A binder for this site on photosystem II extrinsic protein V of Gloeobacter violaceus faces a mixed surface, where charged side chains, aromatic rings and exposed backbone lie across helices and loops. It must cover greasy patches without leaving buried polar groups unpaired.

Target sequence: DDDRDAAALKDKYVTVNLGVRGPVDLPADGVGNLQTFSPQQIYAGKKLFESNCQNCHVGGTTTPNPKVSLALAKLQGATPPRDNIQSLVQYMRLPMSYDGSEETFNCRKSDWIEDDEAQNLAAFILRASQKARGWGTARLEANQDSMTTAPP

Starting minibinder, 69 residues: MIDYEKKPDYEEFKKFRDRFVYYLYQQNLEIMGGEDIDFETFKKRSTEDYKYIMLKFFYEQFLKWKAQQ

All structures and binding effects here are computed, not measured. Each candidate mutates the template, the best design so far. Mutated residues belong to the binder, and the partners they contact belong to the target.

## Candidate 1

Problem: Tyr23, in helix 1, hydrogen-bonds to the Arg139 backbone; Ile53, in helix 2, touches Cys107. Is Tyr23Phe with Ile53Val enhancing, neutral or detrimental?

Solution: Enhancing, by prediction; both enter the template. Phe23 rests against Arg139 and Ser146, and Val53 meets Phe105. Binder Gln27 takes over the backbone bond, perhaps making the hydroxyl dispensable.

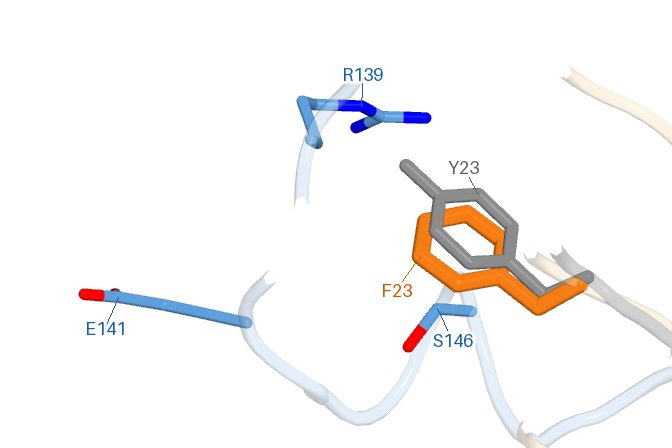
Tyr23Phe, old side chain gray and new orange, beside target Arg139, Glu141 and Ser146 in blue. In every panel, a dashed line is a polar contact in that particular model; the description keeps to bonds found in a majority of the models.

## Candidate 2

Problem: In the binder's loop, Glu35 has no steady partner and Asp36 pairs with Lys47; helix 2's Phe39 covers Pro151 and Pro152. Should Glu35Trp, Asp36Thr and Phe39Val boost binding?

Solution: No, expect a decline. Trp35 reaches Tyr13 and Phe124, and Thr36 bonds to Gln54, but this may not repay losing the salt bridge and position 39's contact with Pro151.

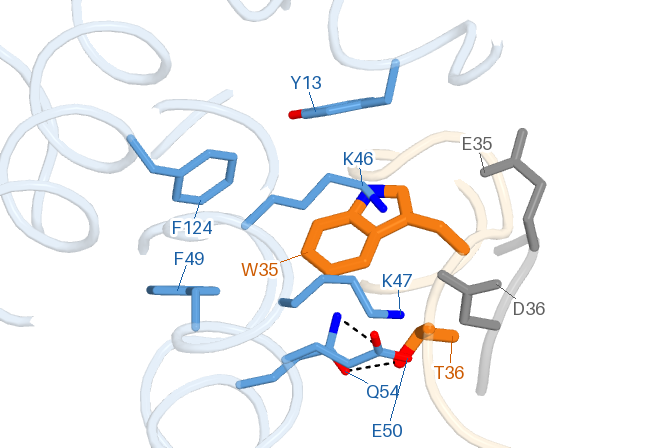
Glu35Trp and Asp36Thr near target Tyr13, Lys47, Glu50 and Gln54.

## Candidate 3

Problem: Along helix 1, Arg19 bonds to the Met147 backbone, Phe23 touches Arg139, and Met32 nestles among Tyr13, Phe49, Phe124 and Trp135. What verdict suits Arg19Gln, Phe23Arg and Met32Ile?

Solution: Unfavourable; predicted binding falls sharply. The binder shifts, with Gln19 and Arg23 finding new backbone partners. Ile32 only grazes the target, suggesting that its short, branched chain cannot reach into the aromatic pocket.

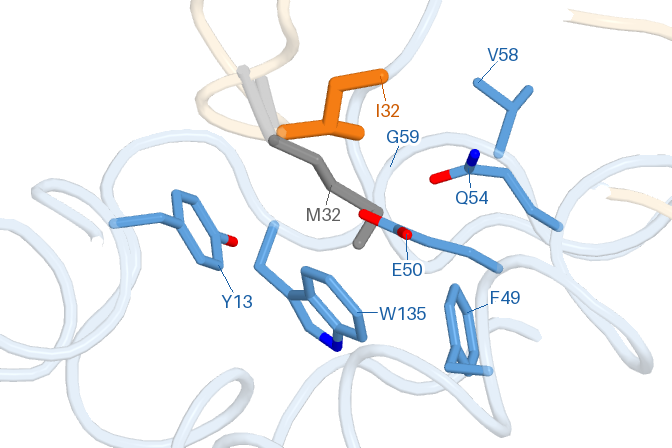
Met32Ile near target Tyr13, Phe49 and Trp135.

## Candidate 4

Problem: Lys7 and Glu35 lack steady contacts, and Gln68, late in helix 2, brushes Ala142 and Asn143. Is the Lys7Leu, Glu35Thr, Gln68Lys variant worse than the template?

Solution: No, it is predicted to be far better and becomes the template. Thr35 hydrogen-bonds to Glu50 and Gln54, Lys68 forms a salt bridge with Glu141, and Leu7 finds no partner. Better charge matching near these target glutamates plausibly helps, though no mutation is isolated.

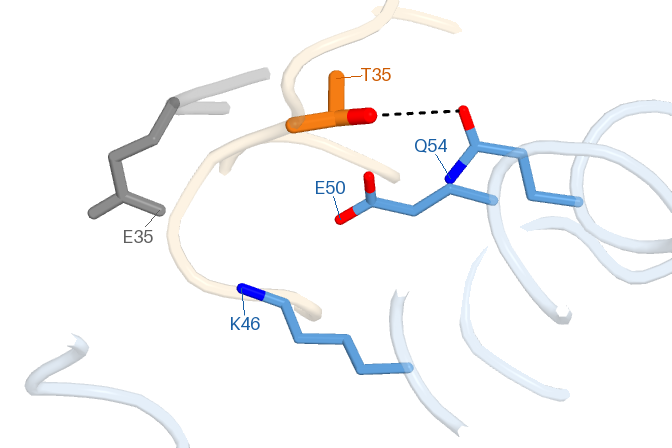
Glu35Thr beside target Lys46, Glu50 and Gln54.

## Candidate 5

Problem: Arg19 holds Met147, while Tyr22 and Phe39 lie against the target's tail, including Pro151 and Pro152. Predict the consequence of Arg19Leu, Tyr22Val and Phe39Met.

Solution: Weaker engagement is expected. Leu19 touches the tail without hydrogen bonding, Val22 reaches only Ala150, and Met39 loses contact. Flat rings probably suit these prolines better.

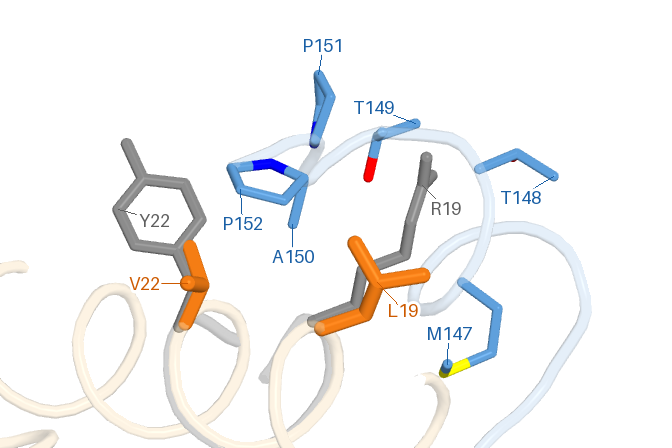
Arg19Leu and Tyr22Val along target Met147 to Pro152.

## Candidate 6

Problem: Arg19 bonds to Met147, Phe23 touches Arg139 and Ser146, and Thr35 bonds to Glu50 and Gln54. Classify the combined effect of Arg19Gln, Phe23Arg and Thr35Glu.

Solution: Strongly detrimental to predicted affinity. No reliable binding arrangement emerges, so repulsion between binder Glu35 and target Glu50 is only a possible cause.

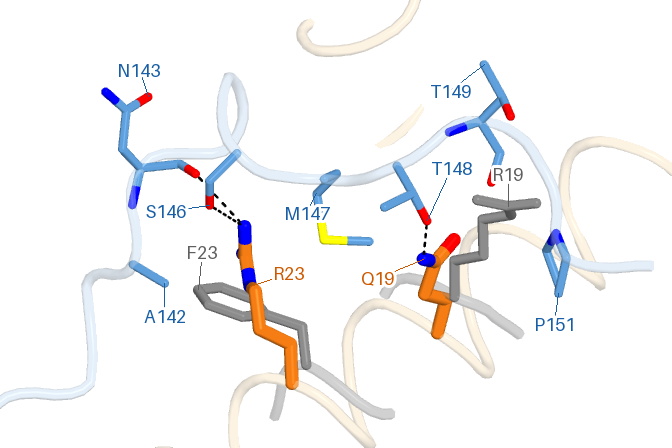
Arg19Gln and Phe23Arg near target Ser146 and Met147, with the old binder overlaid on the new pose.

## Candidate 7

Problem: Phe23 leans on Arg139, Met32 on Phe49, Phe124 and Trp135, and Val53 on Phe105. Should Phe23Asn, Met32Leu and Val53Tyr boost binding?

Solution: Yes, a slight boost is predicted, and all three carry forward. Asn23 bonds to the backbone of Asn143 and Ser146, a likely good use of a small amide. Leu32 retains both phenylalanines and bonds through its backbone to Lys46, while Tyr53 stays on Phe105.

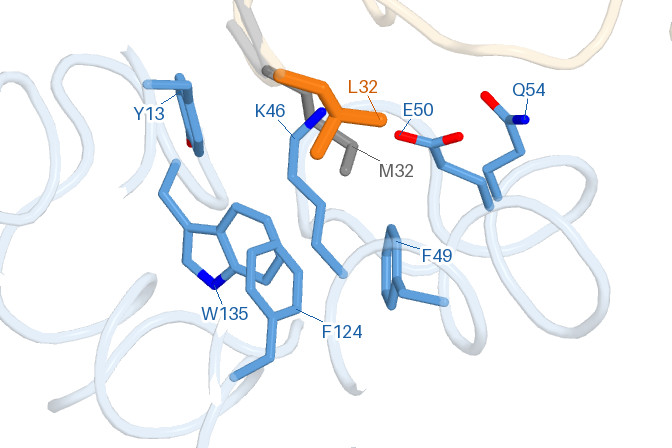
Met32Leu among target Lys46, Phe49, Phe124 and Trp135.

## Candidate 8

Problem: Gln27 in helix 1 touches Val58 and Arg139 and bonds to Asn143; Thr35 bonds to Glu50 and Gln54. What is your verdict on Gln27Arg with Thr35Lys?

Solution: Unfavourable; modelled binding drops steeply, and the binder cannot be placed with confidence. The added positive charges may be unwelcome near target Arg139 and Lys46.

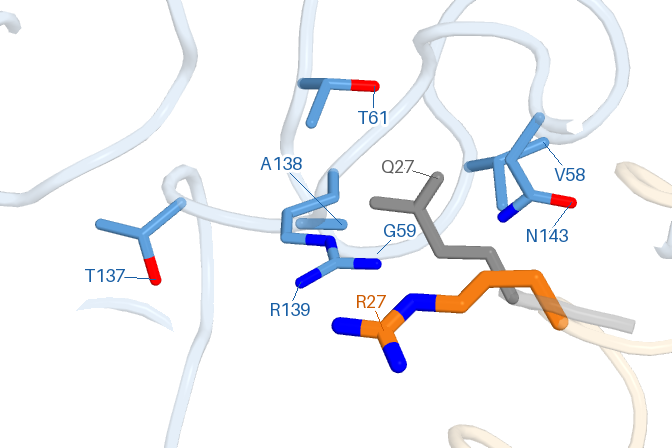
Gln27Arg near target Val58, Arg139 and Asn143.

## Candidate 9

Problem: Ile31 in helix 1 fits against Gly59, Gly134, Trp135 and Arg139; Trp65 in helix 2 covers Gln144. Is the Ile31Glu, Trp65His variant worse than the template?

Solution: Yes, far worse by prediction, with no trustworthy complex. Putting a carboxylate into isoleucine's snug niche may cost too much hydration.

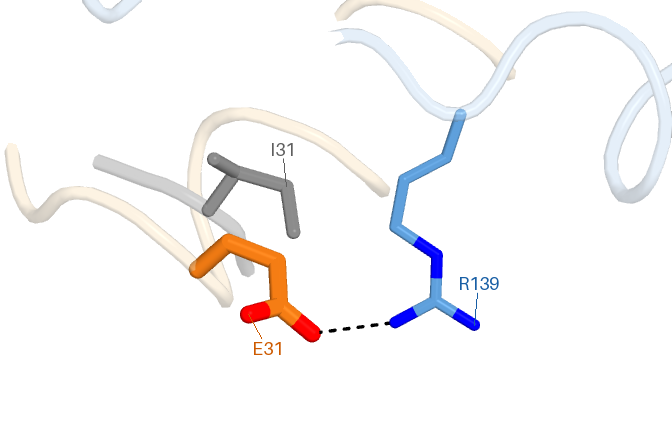
Ile31Glu near target Arg139, with the old binder overlaid on the new pose.

## Candidate 10

Problem: On helix 2, Arg45 bonds to the Ser51 backbone, Trp65 touches Gln144, and Lys68 now pairs with Asp145. Predict the consequence of Arg45Thr, Trp65Leu and Lys68Tyr.

Solution: Little change in engagement is expected, and the template stays. Thr45 keeps contact with Asn55, Leu65 meets Asn143, and Tyr68 has no steady partner. The lost bonds seem expendable, or offset by contacts gained along helix 1.

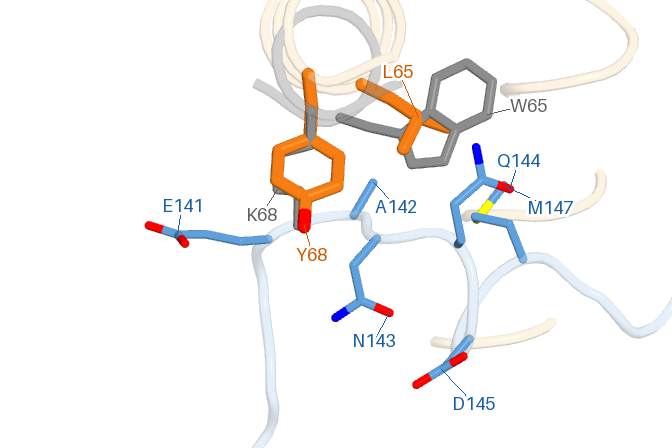
Trp65Leu and Lys68Tyr near target Asn143, Gln144 and Asp145.

## Candidate 11

Problem: Asn28 in helix 1 bonds to Gln54 and Gly59, Ile31 abuts Trp135, and Leu32 touches Phe49 and Phe124. Are Asn28Leu, Ile31Glu and Leu32Trp together enhancing, neutral or detrimental?

Solution: Markedly detrimental, as computed. Glu31 pairs with Arg139 and Trp32 spreads widely, but Leu28 cannot replace the amide's hydrogen bonds. Losing those and isoleucine's fit probably outweighs the gains.

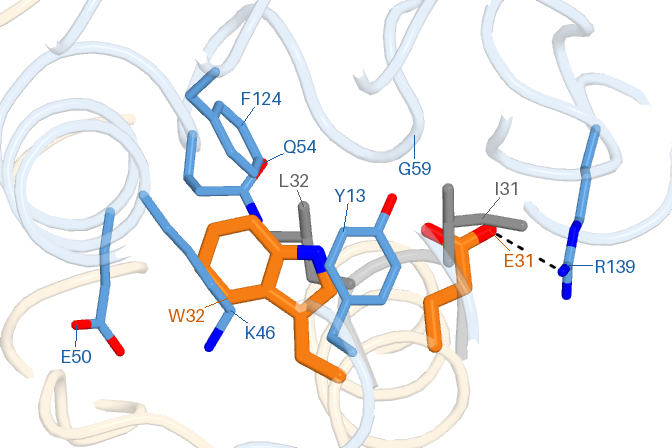
Leu32Trp and Ile31Glu near target Tyr13, Phe124 and Arg139.

## Candidate 12

Problem: Arg19 and Asn23 bond to the backbone around Ser146, and loop residue Ile37 touches Glu50. Should Arg19Gln, Asn23Leu and Ile37Lys boost binding?

Solution: No, expect a large decline. The geometry is too uncertain to interpret, but leucine's side chain cannot hydrogen-bond, which may loosen the target's tail.

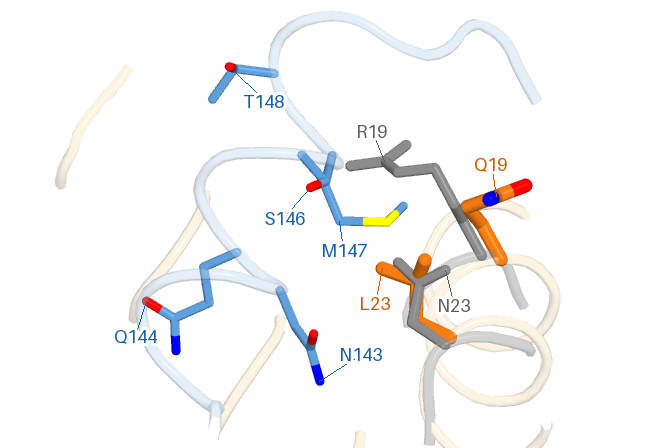
Asn23Leu and Arg19Gln near target Asn143, Gln144 and Ser146.

## Candidate 13

Problem: Leu32 contacts Lys46, Phe49 and Phe124; Lys68 engages Gln144 and Asp145. What verdict fits Leu32Met with Lys68Gln?

Solution: Unfavourable; predicted binding goes far down. Met32 touches more aromatic rings but lacks the Lys46 hydrogen bond, and Gln68 is unpartnered. The contacts do not explain so large a fall, since Candidate 10 tolerates losing Lys68.

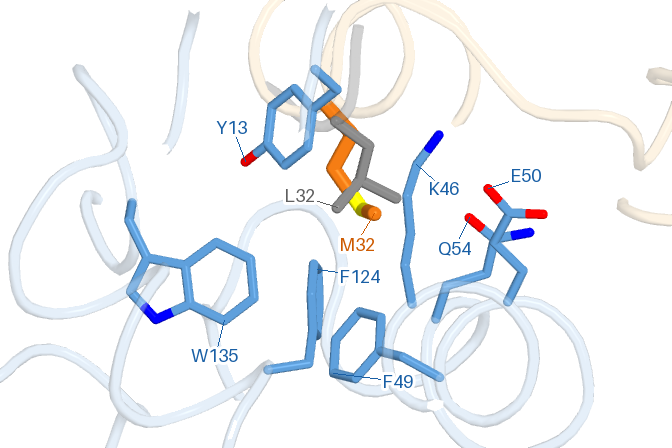
Leu32Met among target Tyr13, Phe49, Phe124 and Trp135.

## Candidate 14

Problem: Ile31 sits against Gly59, Gly134, Trp135 and Arg139, and Tyr53 against Phe105. Is the Ile31Tyr, Tyr53Leu variant worse than the template?

Solution: Yes, its modelled binding is much worse. Leu53 retains Phe105, whereas Tyr31 trades Gly134, Trp135 and Arg139 for Ala138. The ring probably fits this niche poorly.

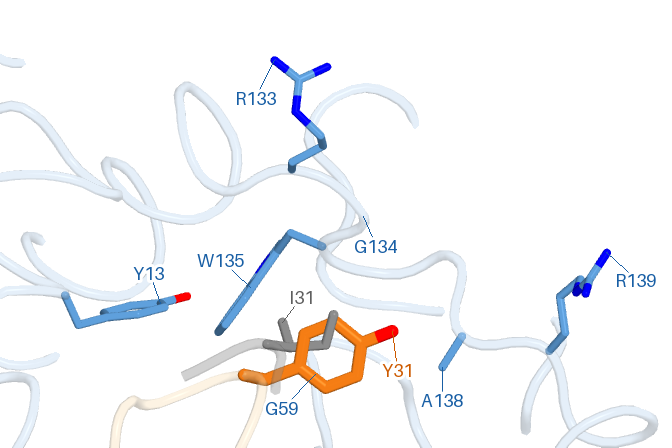
Ile31Tyr near target Gly59, Trp135 and Ala138.

## Candidate 15

Problem: Tyr22 spans Thr148 to Pro151, and Lys68 bonds to Gln144 and Asp145. Predict the consequence of Tyr22Ile with Lys68His.

Solution: Expect weaker engagement. Ile22 keeps only Thr149 and Pro151, and His68 scarcely reaches Gln144. Reduced coverage of the tail may contribute, as in Candidate 5.

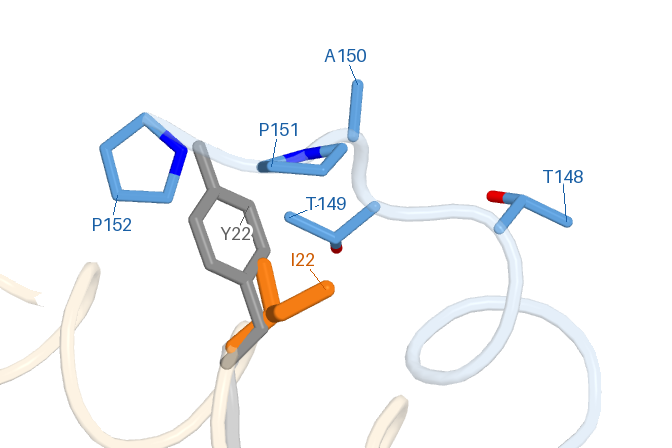
Tyr22Ile along target Thr148 to Pro152.

## Candidate 16

Problem: Arg19 bonds to the backbone of Gln144 and Ser146, and Tyr53 meets Phe105. Classify the effect of Arg19Leu with Tyr53Met.

Solution: Detrimental to predicted affinity. Met53 keeps Phe105 and adds Cys107, but Leu19 merely touches Ala150. The missing arginine hydrogen bonds seem the likelier cause.

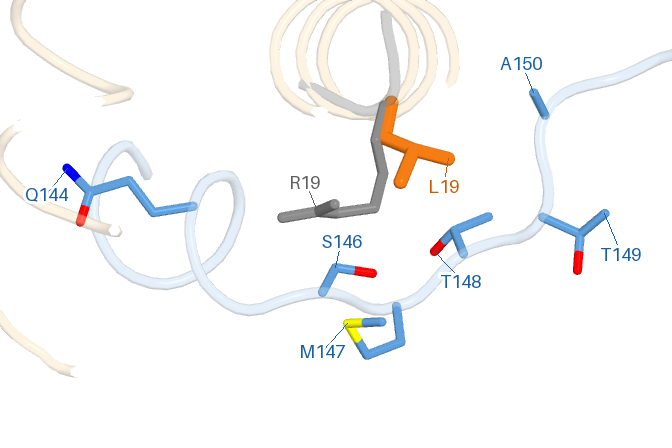
Arg19Leu near target Gln144, Ser146 and Ala150.

## Candidate 17

Problem: Asn23 bonds to Asn143 and Ser146, Ile31 adjoins Trp135, and the loop's Gly34 bonds through its backbone to Lys46. Should Asn23His, Ile31Thr and Gly34Lys boost binding?

Solution: No, expect a steep decline, without a dependable structure. Threonine may be too small and polar for the niche, and replacing glycine may strain the loop.

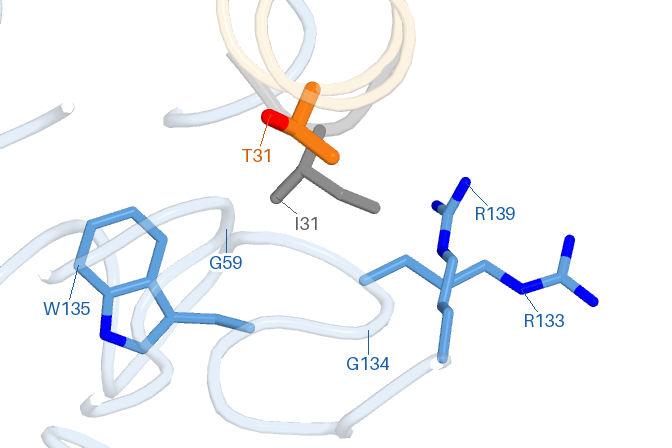
Ile31Thr near target Gly59, Gly134 and Trp135.

## Candidate 18

Problem: Asp36 pairs with Lys47; on helix 2, Phe42 covers Gln54 and Asn55, and Phe57 covers Thr63 and Leu140. How would you judge Asp36Asn, Phe42Gln and Phe57Asn?

Solution: Unfavourable; computed binding plunges, leaving the binder's position uncertain. Removing two rings and a salt bridge could undermine both the interface and the binder's fold.

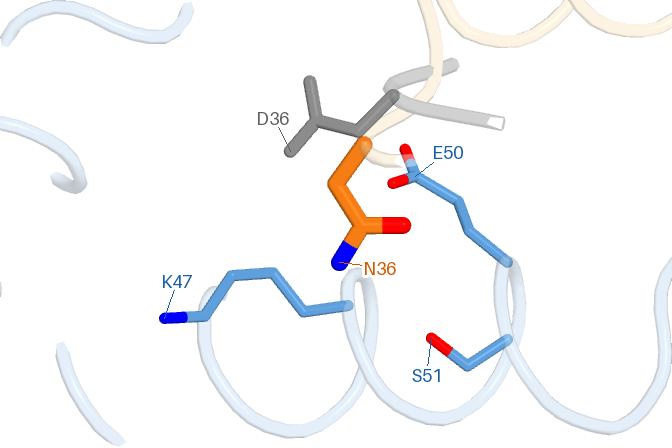
Asp36Asn near target Lys47, Glu50 and Ser51.

## Candidate 19

Problem: Asn23 bonds to Asn143 and Ser146, Thr35 to Glu50 and Gln54, and helix 2's Tyr50 to Arg108. Is the Asn23Phe, Thr35Glu, Tyr50Phe variant worse than the template?

Solution: Yes, it is predicted to be far worse. The binder shifts and all those bonds vanish, though Phe23 touches Arg139 and Phe50 touches Arg108. Earlier templates accept Phe23, so suspicion falls on the unpartnered Glu35 or the lost hydroxyl.

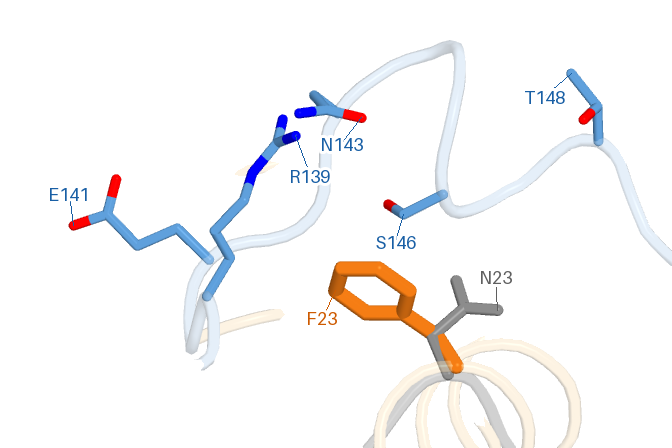
Asn23Phe near target Arg139, Asn143 and Ser146.

## The resulting design

Candidate 7 is the best overall, with a confidently modelled interface and far better predicted binding than the start. It carries Lys7Leu, Tyr23Asn, Met32Leu, Glu35Thr, Ile53Tyr and Gln68Lys.

Final sequence: MIDYEKLPDYEEFKKFRDRFVYNLYQQNLEILGGTDIDFETFKKRSTEDYKYYMLKFFYEQFLKWKAKQ

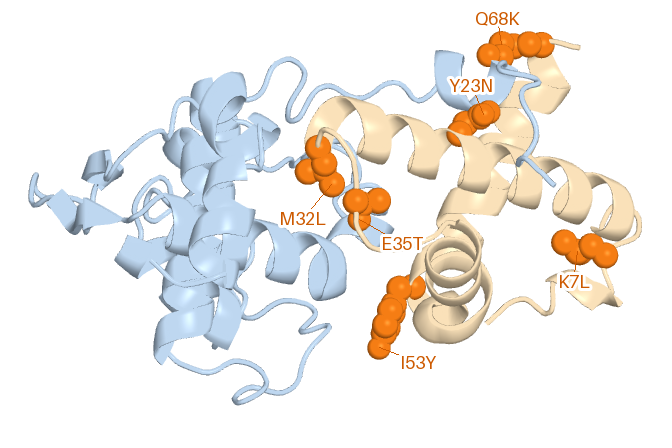
The final complex, target pale blue and binder pale orange, with side chains that differ from the start as orange spheres.

## What this target wants

Because the mutations come in groups, preferences at single positions are inferences. The predictions favour aliphatic anchors at the end of helix 1: Ile31 against target Gly134 and Trp135, and Leu32 against target Phe49 and Phe124. They also favour hydrogen-bonding side chains facing exposed target backbone, as with binder Arg19, Asn23 and Asn28, and a broad ring, Tyr22, along the target's tail.

In the binder's loop, the predictions prefer small, neutral Thr35 beside target Glu50, and Asp36 paired with target Lys47. On helix 2, Phe42, Tyr50 and Phe57 appear worth keeping, while positions 45, 53, 65 and 68 accept some substitutions.

The predictions argue against charged, polar or aromatic replacements for binder Ile31, charge at position 35, shorter side chains at 19 and 22, and arginine at 23 or 27.